Client: My target is an EthD family reductase from Arthrobacter, possibly just one domain, and the site is a mostly helical patch.

The target sequence is MYKLIFVTKRKAGLSQEEYFQHYAEVHFPLATAIPGLISYNQMPIVHGAWYGSDSFPDYDAVSEYTFESKEAADLAYASPEGIALNEDTGEFIDWDTVLTIPVEVNQSHTAAKHWVKNRVHQE

My starting nanobody is QVQLVESGGGLVQAGGSLRLSCAASGFPGRIGNVAWYRQAPGKEREWVAAIADSGDSTKYADSVKGRFTISRDNAKNTVYLQMNSLKPEDTAVYYCYVWGRRGYWGQGTQVTVSA

Computed backbone of the complex, before any changes:
Amino acid sequence: MYKLIFVTKRKAGLSQEEYFQHYAEVHFPLATAIPGLISYNQMPIVHGAWYGSDSFPDYDAVSEYTFESKEAADLAYASPEGIALNEDTGEFIDWDTVLTIPVEVNQSHTAAKHWVKNRVHQE
Amino acid sequence: QVQLVESGGGLVQAGGSLRLSCAASGFPGRIGNVAWYRQAPGKEREWVAAIADSGDSTKYADSVKGRFTISRDNAKNTVYLQMNSLKPEDTAVYYCYVWGRRGYWGQGTQVTVSA
């Protein structure tokens, strides 16, 4: 598994509200259309400390794209869908400050679901 | 400063061949993935072909598959589009799009295919 992590700031002149509306309504459909995408997450940054953690002042969101391999990601971003996504990025994101972090997934774990659901219809 | 220079365009008769080049300079390292687009007068840009960073993975539009070949020379930071069996409908300005920190467009090279 190969992931691209982008940490982004809104473009000058946009409010956070305008940024997140565009992100959700315009950018999200473009992102989910790219070929070879396994998963995609839009994650607004929660400012404020986790046990005194650093904040990222002026940053608004983290995007996570997952592909099978670097080569799959390369072809996705060179596709018409990937280029359309990249052009849209320039409409609401400050390109000059984007942090791009490519990573590999060595191991992953998903915990079993631990919440109790009302089972009236199942039982 | 990032620069992309397309070259190799020109006038050719139908059935002929041309080789386009997209030479990149000013990137902080080697260029990433590359795509070729074309735009005929009065039409929207059309994606033509793409090549991954490694050079082993390529994709083509149906309209050019079997006639066009994309390749790259990473030592020269240059990508090529070999165009064979050219048709009048291949007439367009051809642009390269190169991924680096972000996407960059070249300025284009004209290809004209006469009957």

Consultant: That patch runs from Lys70 to Glu87 and also takes in Trp95 and Asp96. Numbering is sequential along each chain, with no antibody scheme. All structures and binding changes here are computed, not measured. Each design is compared with the best so far, the parent sequence.

Client: What do V34A, A52S, D53S and W99F do together in the nanobody?

Consultant: They are predicted to boost binding and become the parent sequence. In CDR2, Ser52 adds a hydrogen bond to target Glu71. Asp53 paired with target Lys70 but sat near the like-charged Asp74, whereas neutral Ser53 hydrogen bonds to both. Phe99 adds packing against target Tyr77, and position 34 still only grazes the target. Serine plausibly suits this acidic patch, but no single swap can take the credit.

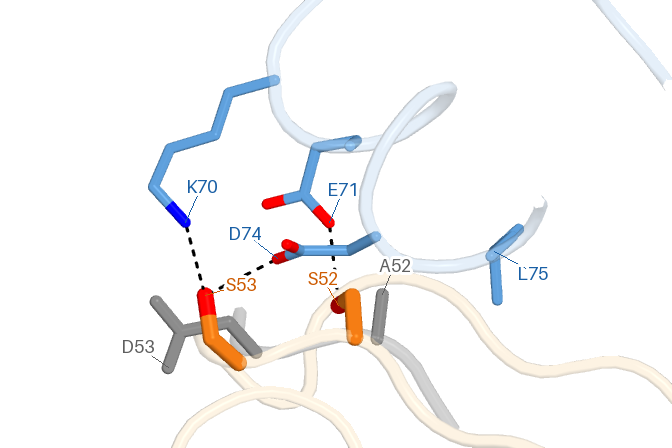
D53S and A52S beside target Lys70, Glu71, Asp74 and Leu75, with old side chains gray, new ones orange and target residues blue. Here and below, any dashes link polar atoms that lie close in one sampled model; the text counts only contacts that most of the models share.

Client: What about Y97Q, in CDR3?

Consultant: The modelled interaction gets weaker. Glutamine still rests on target Ile83 but loses tyrosine's hydrogen bond to target Asn86. The bond from framework Trp105 to target Glu87 goes too.

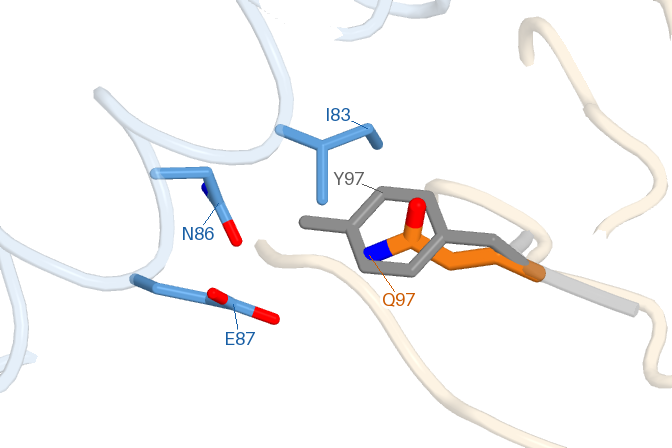
Y97Q with target Ile83, Asn86 and Glu87.

Client: And R101A, further along that loop?

Consultant: That is expected to be a stronger binder, so it is carried forward. Arginine hydrogen bonded to the target backbone at Trp95, Asp96 and Val98, while alanine only brushes Trp95. Framework Trp47 gains packing on target Ser79, but the contacts don't really explain the improvement.

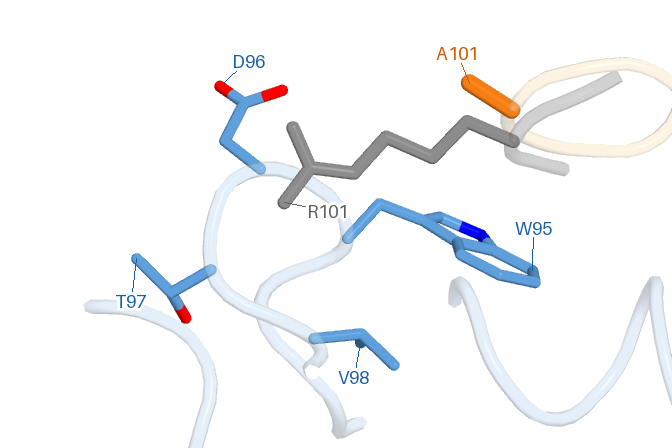
R101A with target Trp95, Asp96, Thr97 and Val98.

Client: How does R102K fare next door?

Consultant: It is less likely to bind, by the model. Lysine keeps the charge and the packing on target Trp95, yet nanobody Trp47 and Tyr97 lose hydrogen bonds. Perhaps arginine's flat tip seats the loop better against the ring.

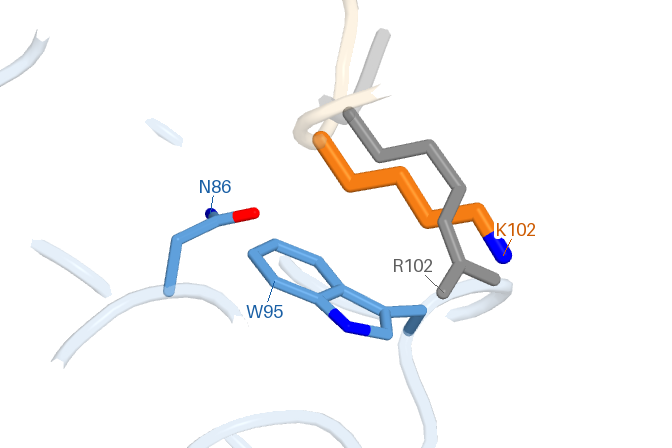
R102K with target Asn86 and Trp95.

Client: What happens with N33Y, in CDR1?

Consultant: The modelled interaction gets much stronger, and this becomes the parent sequence. Asparagine hydrogen bonded to the backbone of target Asp74. Tyrosine gives that up but keeps the packing on Asp74 and Ala78, adds Tyr77 and hydrogen bonds to Asn86. Nanobody Phe99 moves from target Tyr77 to Trp95. A long ring with a polar tip seems to bridge the helices well.

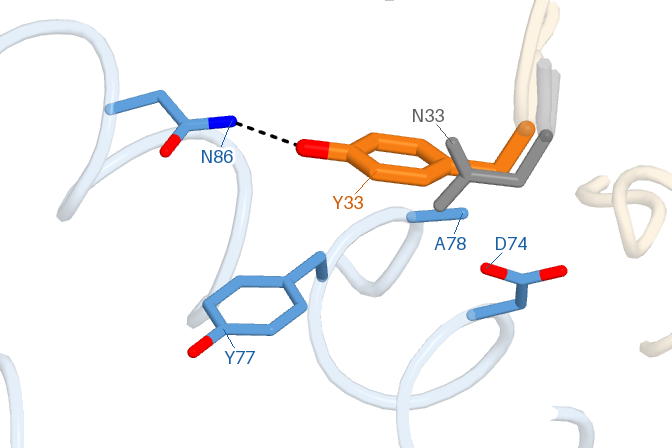
N33Y with target Asp74, Tyr77, Ala78 and Asn86.

Client: What does R102Y do?

Consultant: It is predicted to diminish binding sharply. In the current parent sequence, Arg102 both lies against target Trp95 and forms a salt bridge with Asp96. Tyrosine keeps the packing but has no charge for the bridge.

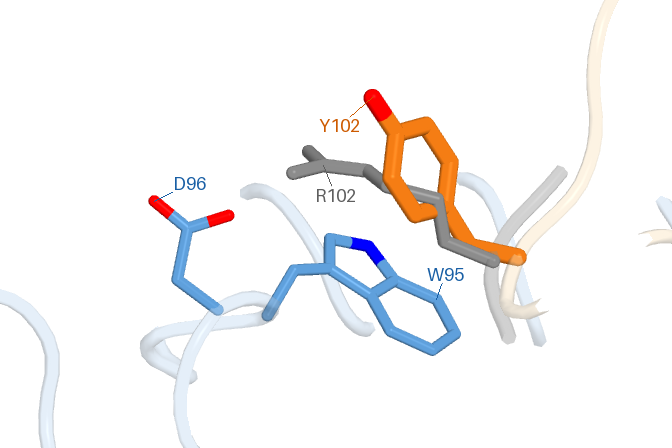
R102Y with target Trp95 and Asp96.

Client: Suppose I combine Y33R, S57T, Y97I and F99G?

Consultant: Expect a far weaker binder. Arg33 keeps tyrosine's packing but hydrogen bonds to the backbone of target Tyr77 instead of to Asn86. Ile97 hardly reaches target Ile83, and Gly99 lets go of Trp95, while Thr57 retains serine's contacts. A new salt bridge from framework Arg45 to target Glu87 doesn't compensate. Losing three aromatic rings is a likely cause, though the swaps can't be separated.

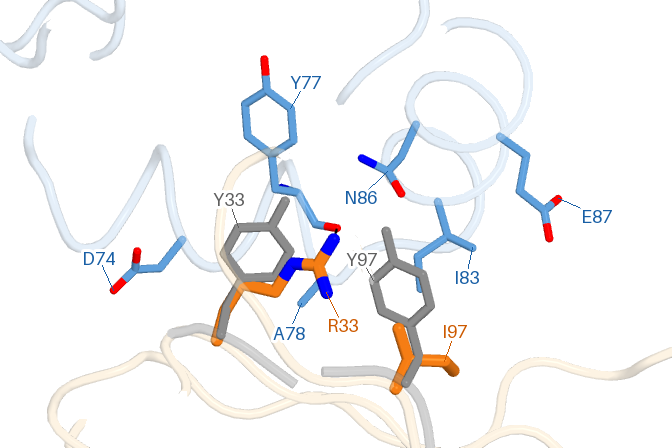
Y33R and Y97I with target Asp74, Tyr77, Ala78, Ile83, Asn86 and Glu87.

Client: And D56R, in CDR2?

Consultant: It is predicted to be harmless but no real help, so the parent sequence stays. A like-charge approach to target Glu71 becomes a salt bridge. That pair may be too exposed to water to matter.

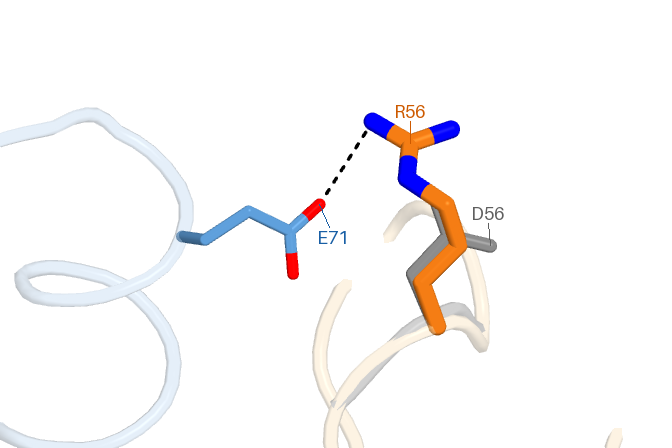
D56R with target Glu71.

Client: How about S52N?

Consultant: By the model, it is far less likely to bind, and no reliable pose emerges. Serine hydrogen bonds to target Glu71 while tucked against Asp74. Asparagine is polar too, but probably too large there.

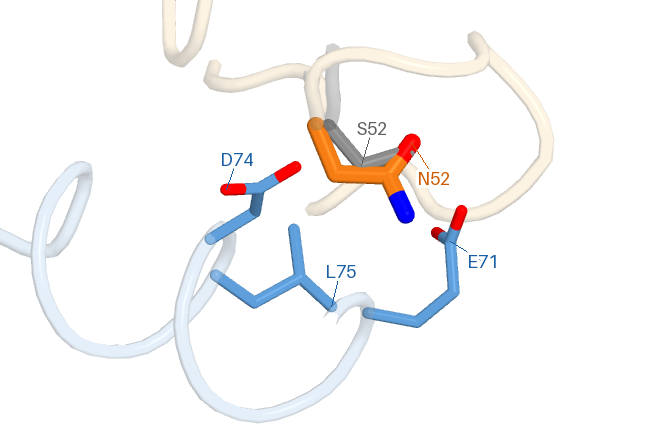
S52N overlaid on the parent sequence's pose, with target Glu71, Asp74 and Leu75.

Client: What does Y33P give?

Consultant: A weaker modelled interaction. Proline touches only target Asp74, giving up Tyr77, Ala78 and the bond to Asn86. Nanobody Phe99 slips back from target Trp95 to Tyr77, and Arg102 loses its salt bridge, suggesting that Tyr33 also helps position CDR3.

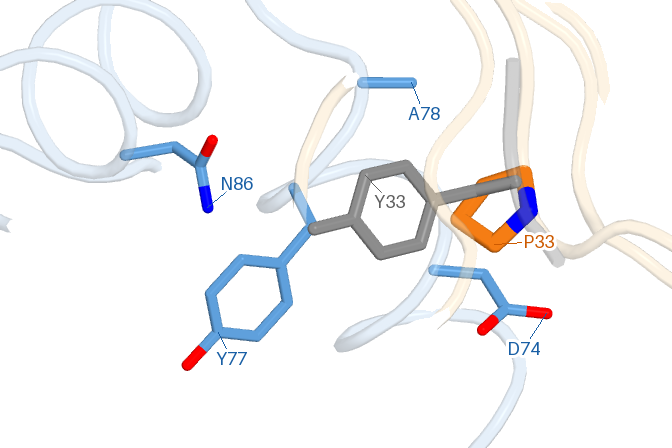
Y33P with target Asp74, Tyr77, Ala78 and Asn86.

Client: And S52P, S57A, A101G and R102S together?

Consultant: The set is predicted to be very harmful, leaving the placement uncertain. It removes the serine hydroxyls at 52 and 57 that bond to target Glu71, along with the arginine that pairs with Asp96. Gly101 may also loosen CDR3. Any of these could contribute.

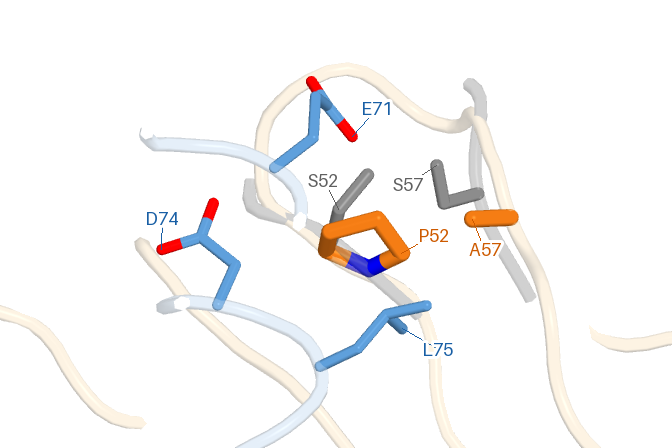
S52P and S57A overlaid on the parent sequence's pose, with target Glu71, Asp74 and Leu75.

Client: What about R102G alone?

Consultant: The modelled interaction weakens greatly. Without a side chain, the position loses its salt bridge to target Asp96 and nearly all contact with Trp95.

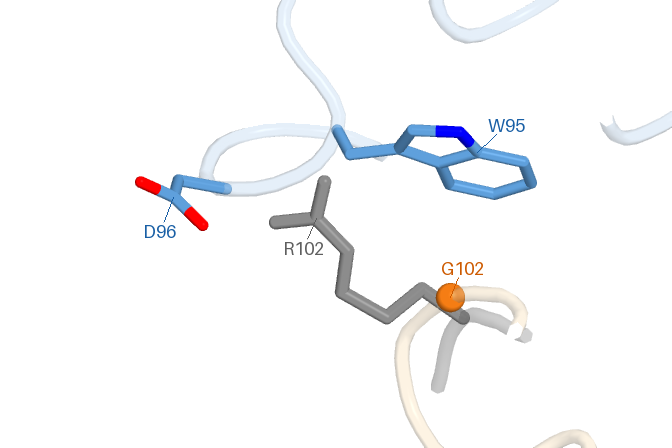
R102G with target Trp95 and Asp96.

Client: How does S52L do?

Consultant: It is expected to be a much weaker binder, with no dependable pose. Leucine cannot hydrogen bond to target Glu71 and would bring greasy bulk against Asp74. Since polar asparagine also fares badly, size is probably the shared problem.

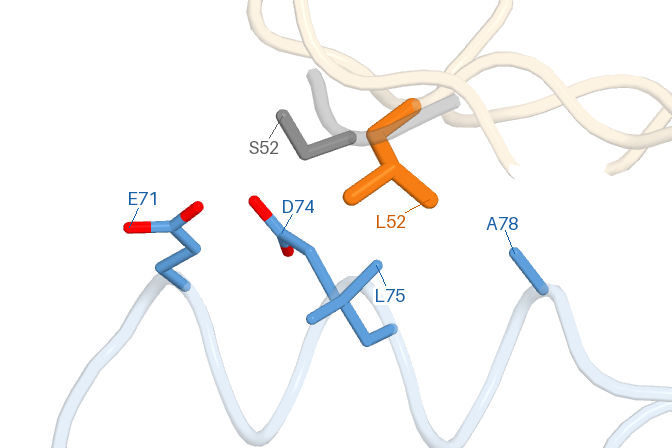
S52L with target Glu71, Asp74, Leu75 and Ala78.

Client: And its neighbour, I51R?

Consultant: That is predicted to diminish binding severely, and the model cannot settle on a pose. Isoleucine only skims target Leu75, so contacts explain little. This residue usually points into a nanobody's core, where a charge could disturb CDR2.

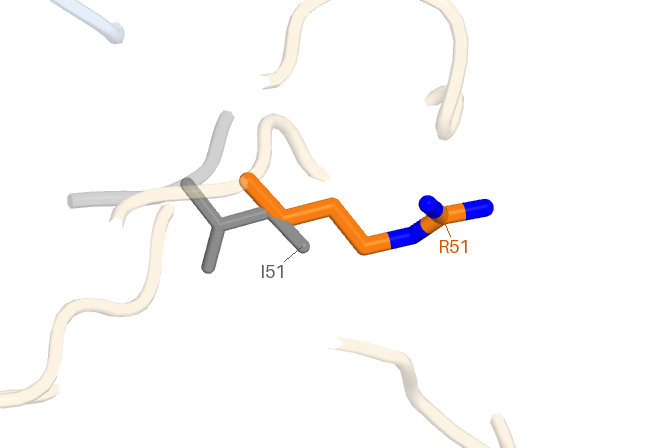
I51R, with no target residue near enough to draw.

Client: What comes of Y97A?

Consultant: A design far less likely to bind, by the model. Alanine reaches neither target Ile83 nor Asn86. Nanobody Phe99 shifts onto them and abandons Trp95, while Tyr33 and Trp105 lose their hydrogen bonds. Glutamine keeps some packing and costs less, so both bulk and the hydroxyl appear useful.

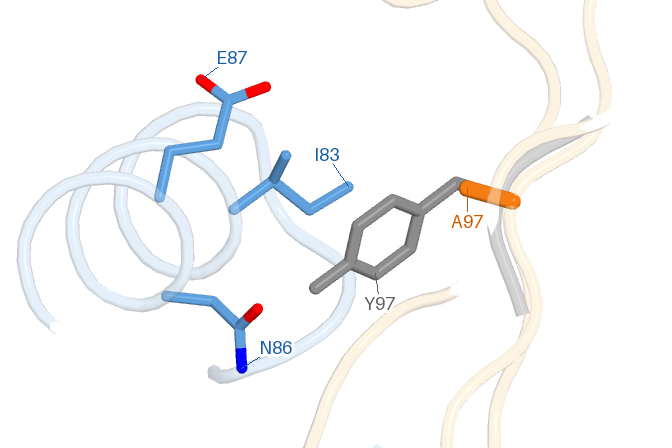
Y97A with target Ile83, Asn86 and Glu87.

Client: What about A50P, at the start of CDR2?

Consultant: It is predicted to be strongly harmful. Proline keeps alanine's contact with target Ala78 and adds Leu75. However, framework Trp47 loses its packing on target Ser79, and its bond to the Ala78 backbone passes to nanobody Tyr37. Proline may distort the strand beneath them.

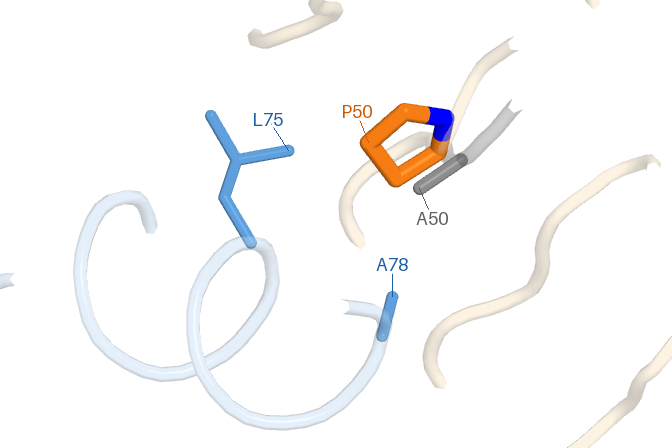
A50P with target Leu75 and Ala78.

Client: And R102L?

Consultant: The modelled interaction becomes far weaker, with no trustworthy pose. Leucine might cover target Trp95 but cannot pair with Asp96. Given that lysine also falls short, the position seems to need arginine's shape as well as its charge.

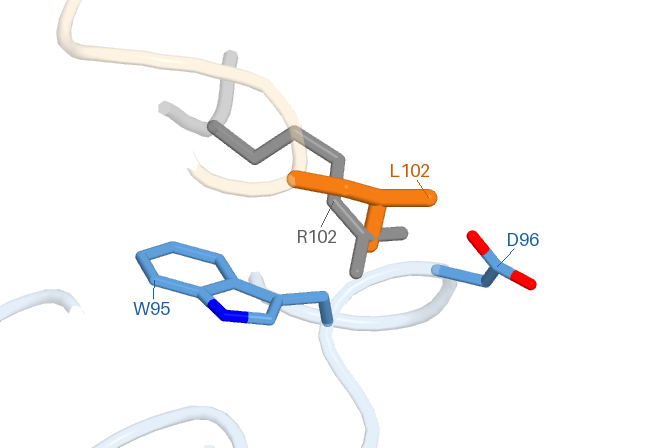
R102L overlaid on the parent sequence's pose, with target Trp95 and Asp96.

Client: Which design comes out best overall?

Consultant: The one carrying N33Y, V34A, A52S, D53S, W99F and R101A. It is expected to be a much stronger binder than the start, and its interface is confidently predicted.

Its sequence is QVQLVESGGGLVQAGGSLRLSCAASGFPGRIGYAAWYRQAPGKEREWVAAISSSGDSTKYADSVKGRFTISRDNAKNTVYLQMNSLKPEDTAVYYCYVFGARGYWGQGTQVTVSA

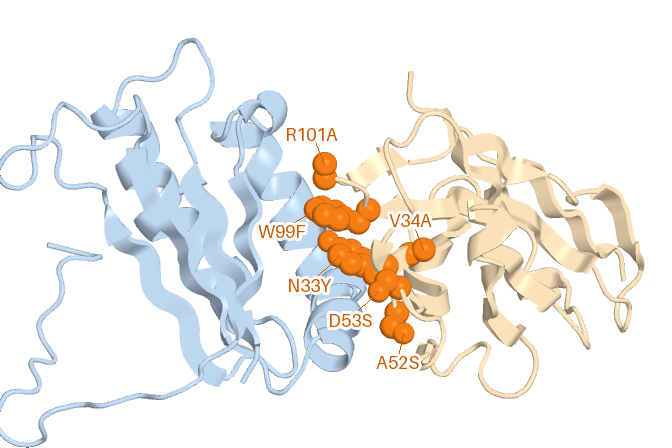
The whole final complex, with the target pale blue, the nanobody pale orange and side chains that differ from the start as orange spheres.

Client: So what does this target want from a binder?

Consultant: The predictions favor tyrosines at nanobody positions 33 and 97, packing on the helices and hydrogen bonding to target Asn86. They favor arginine at 102 against target Trp95 and Asp96, with alanine preferred to arginine at 101. Small polar residues suit the surface around target Glu71 and Asp74, especially at 52, with serines at 53, 54 and 57 alongside. Phe99 and framework Tyr37, Trp47 and Trp105 add aromatic contacts, though none is tested alone.

The predictions argue against bulk at 52, proline at 33 or 50, arginine at 51, shrinking Tyr97 and replacing Arg102. An extra salt bridge, as at 56, need not improve predicted binding.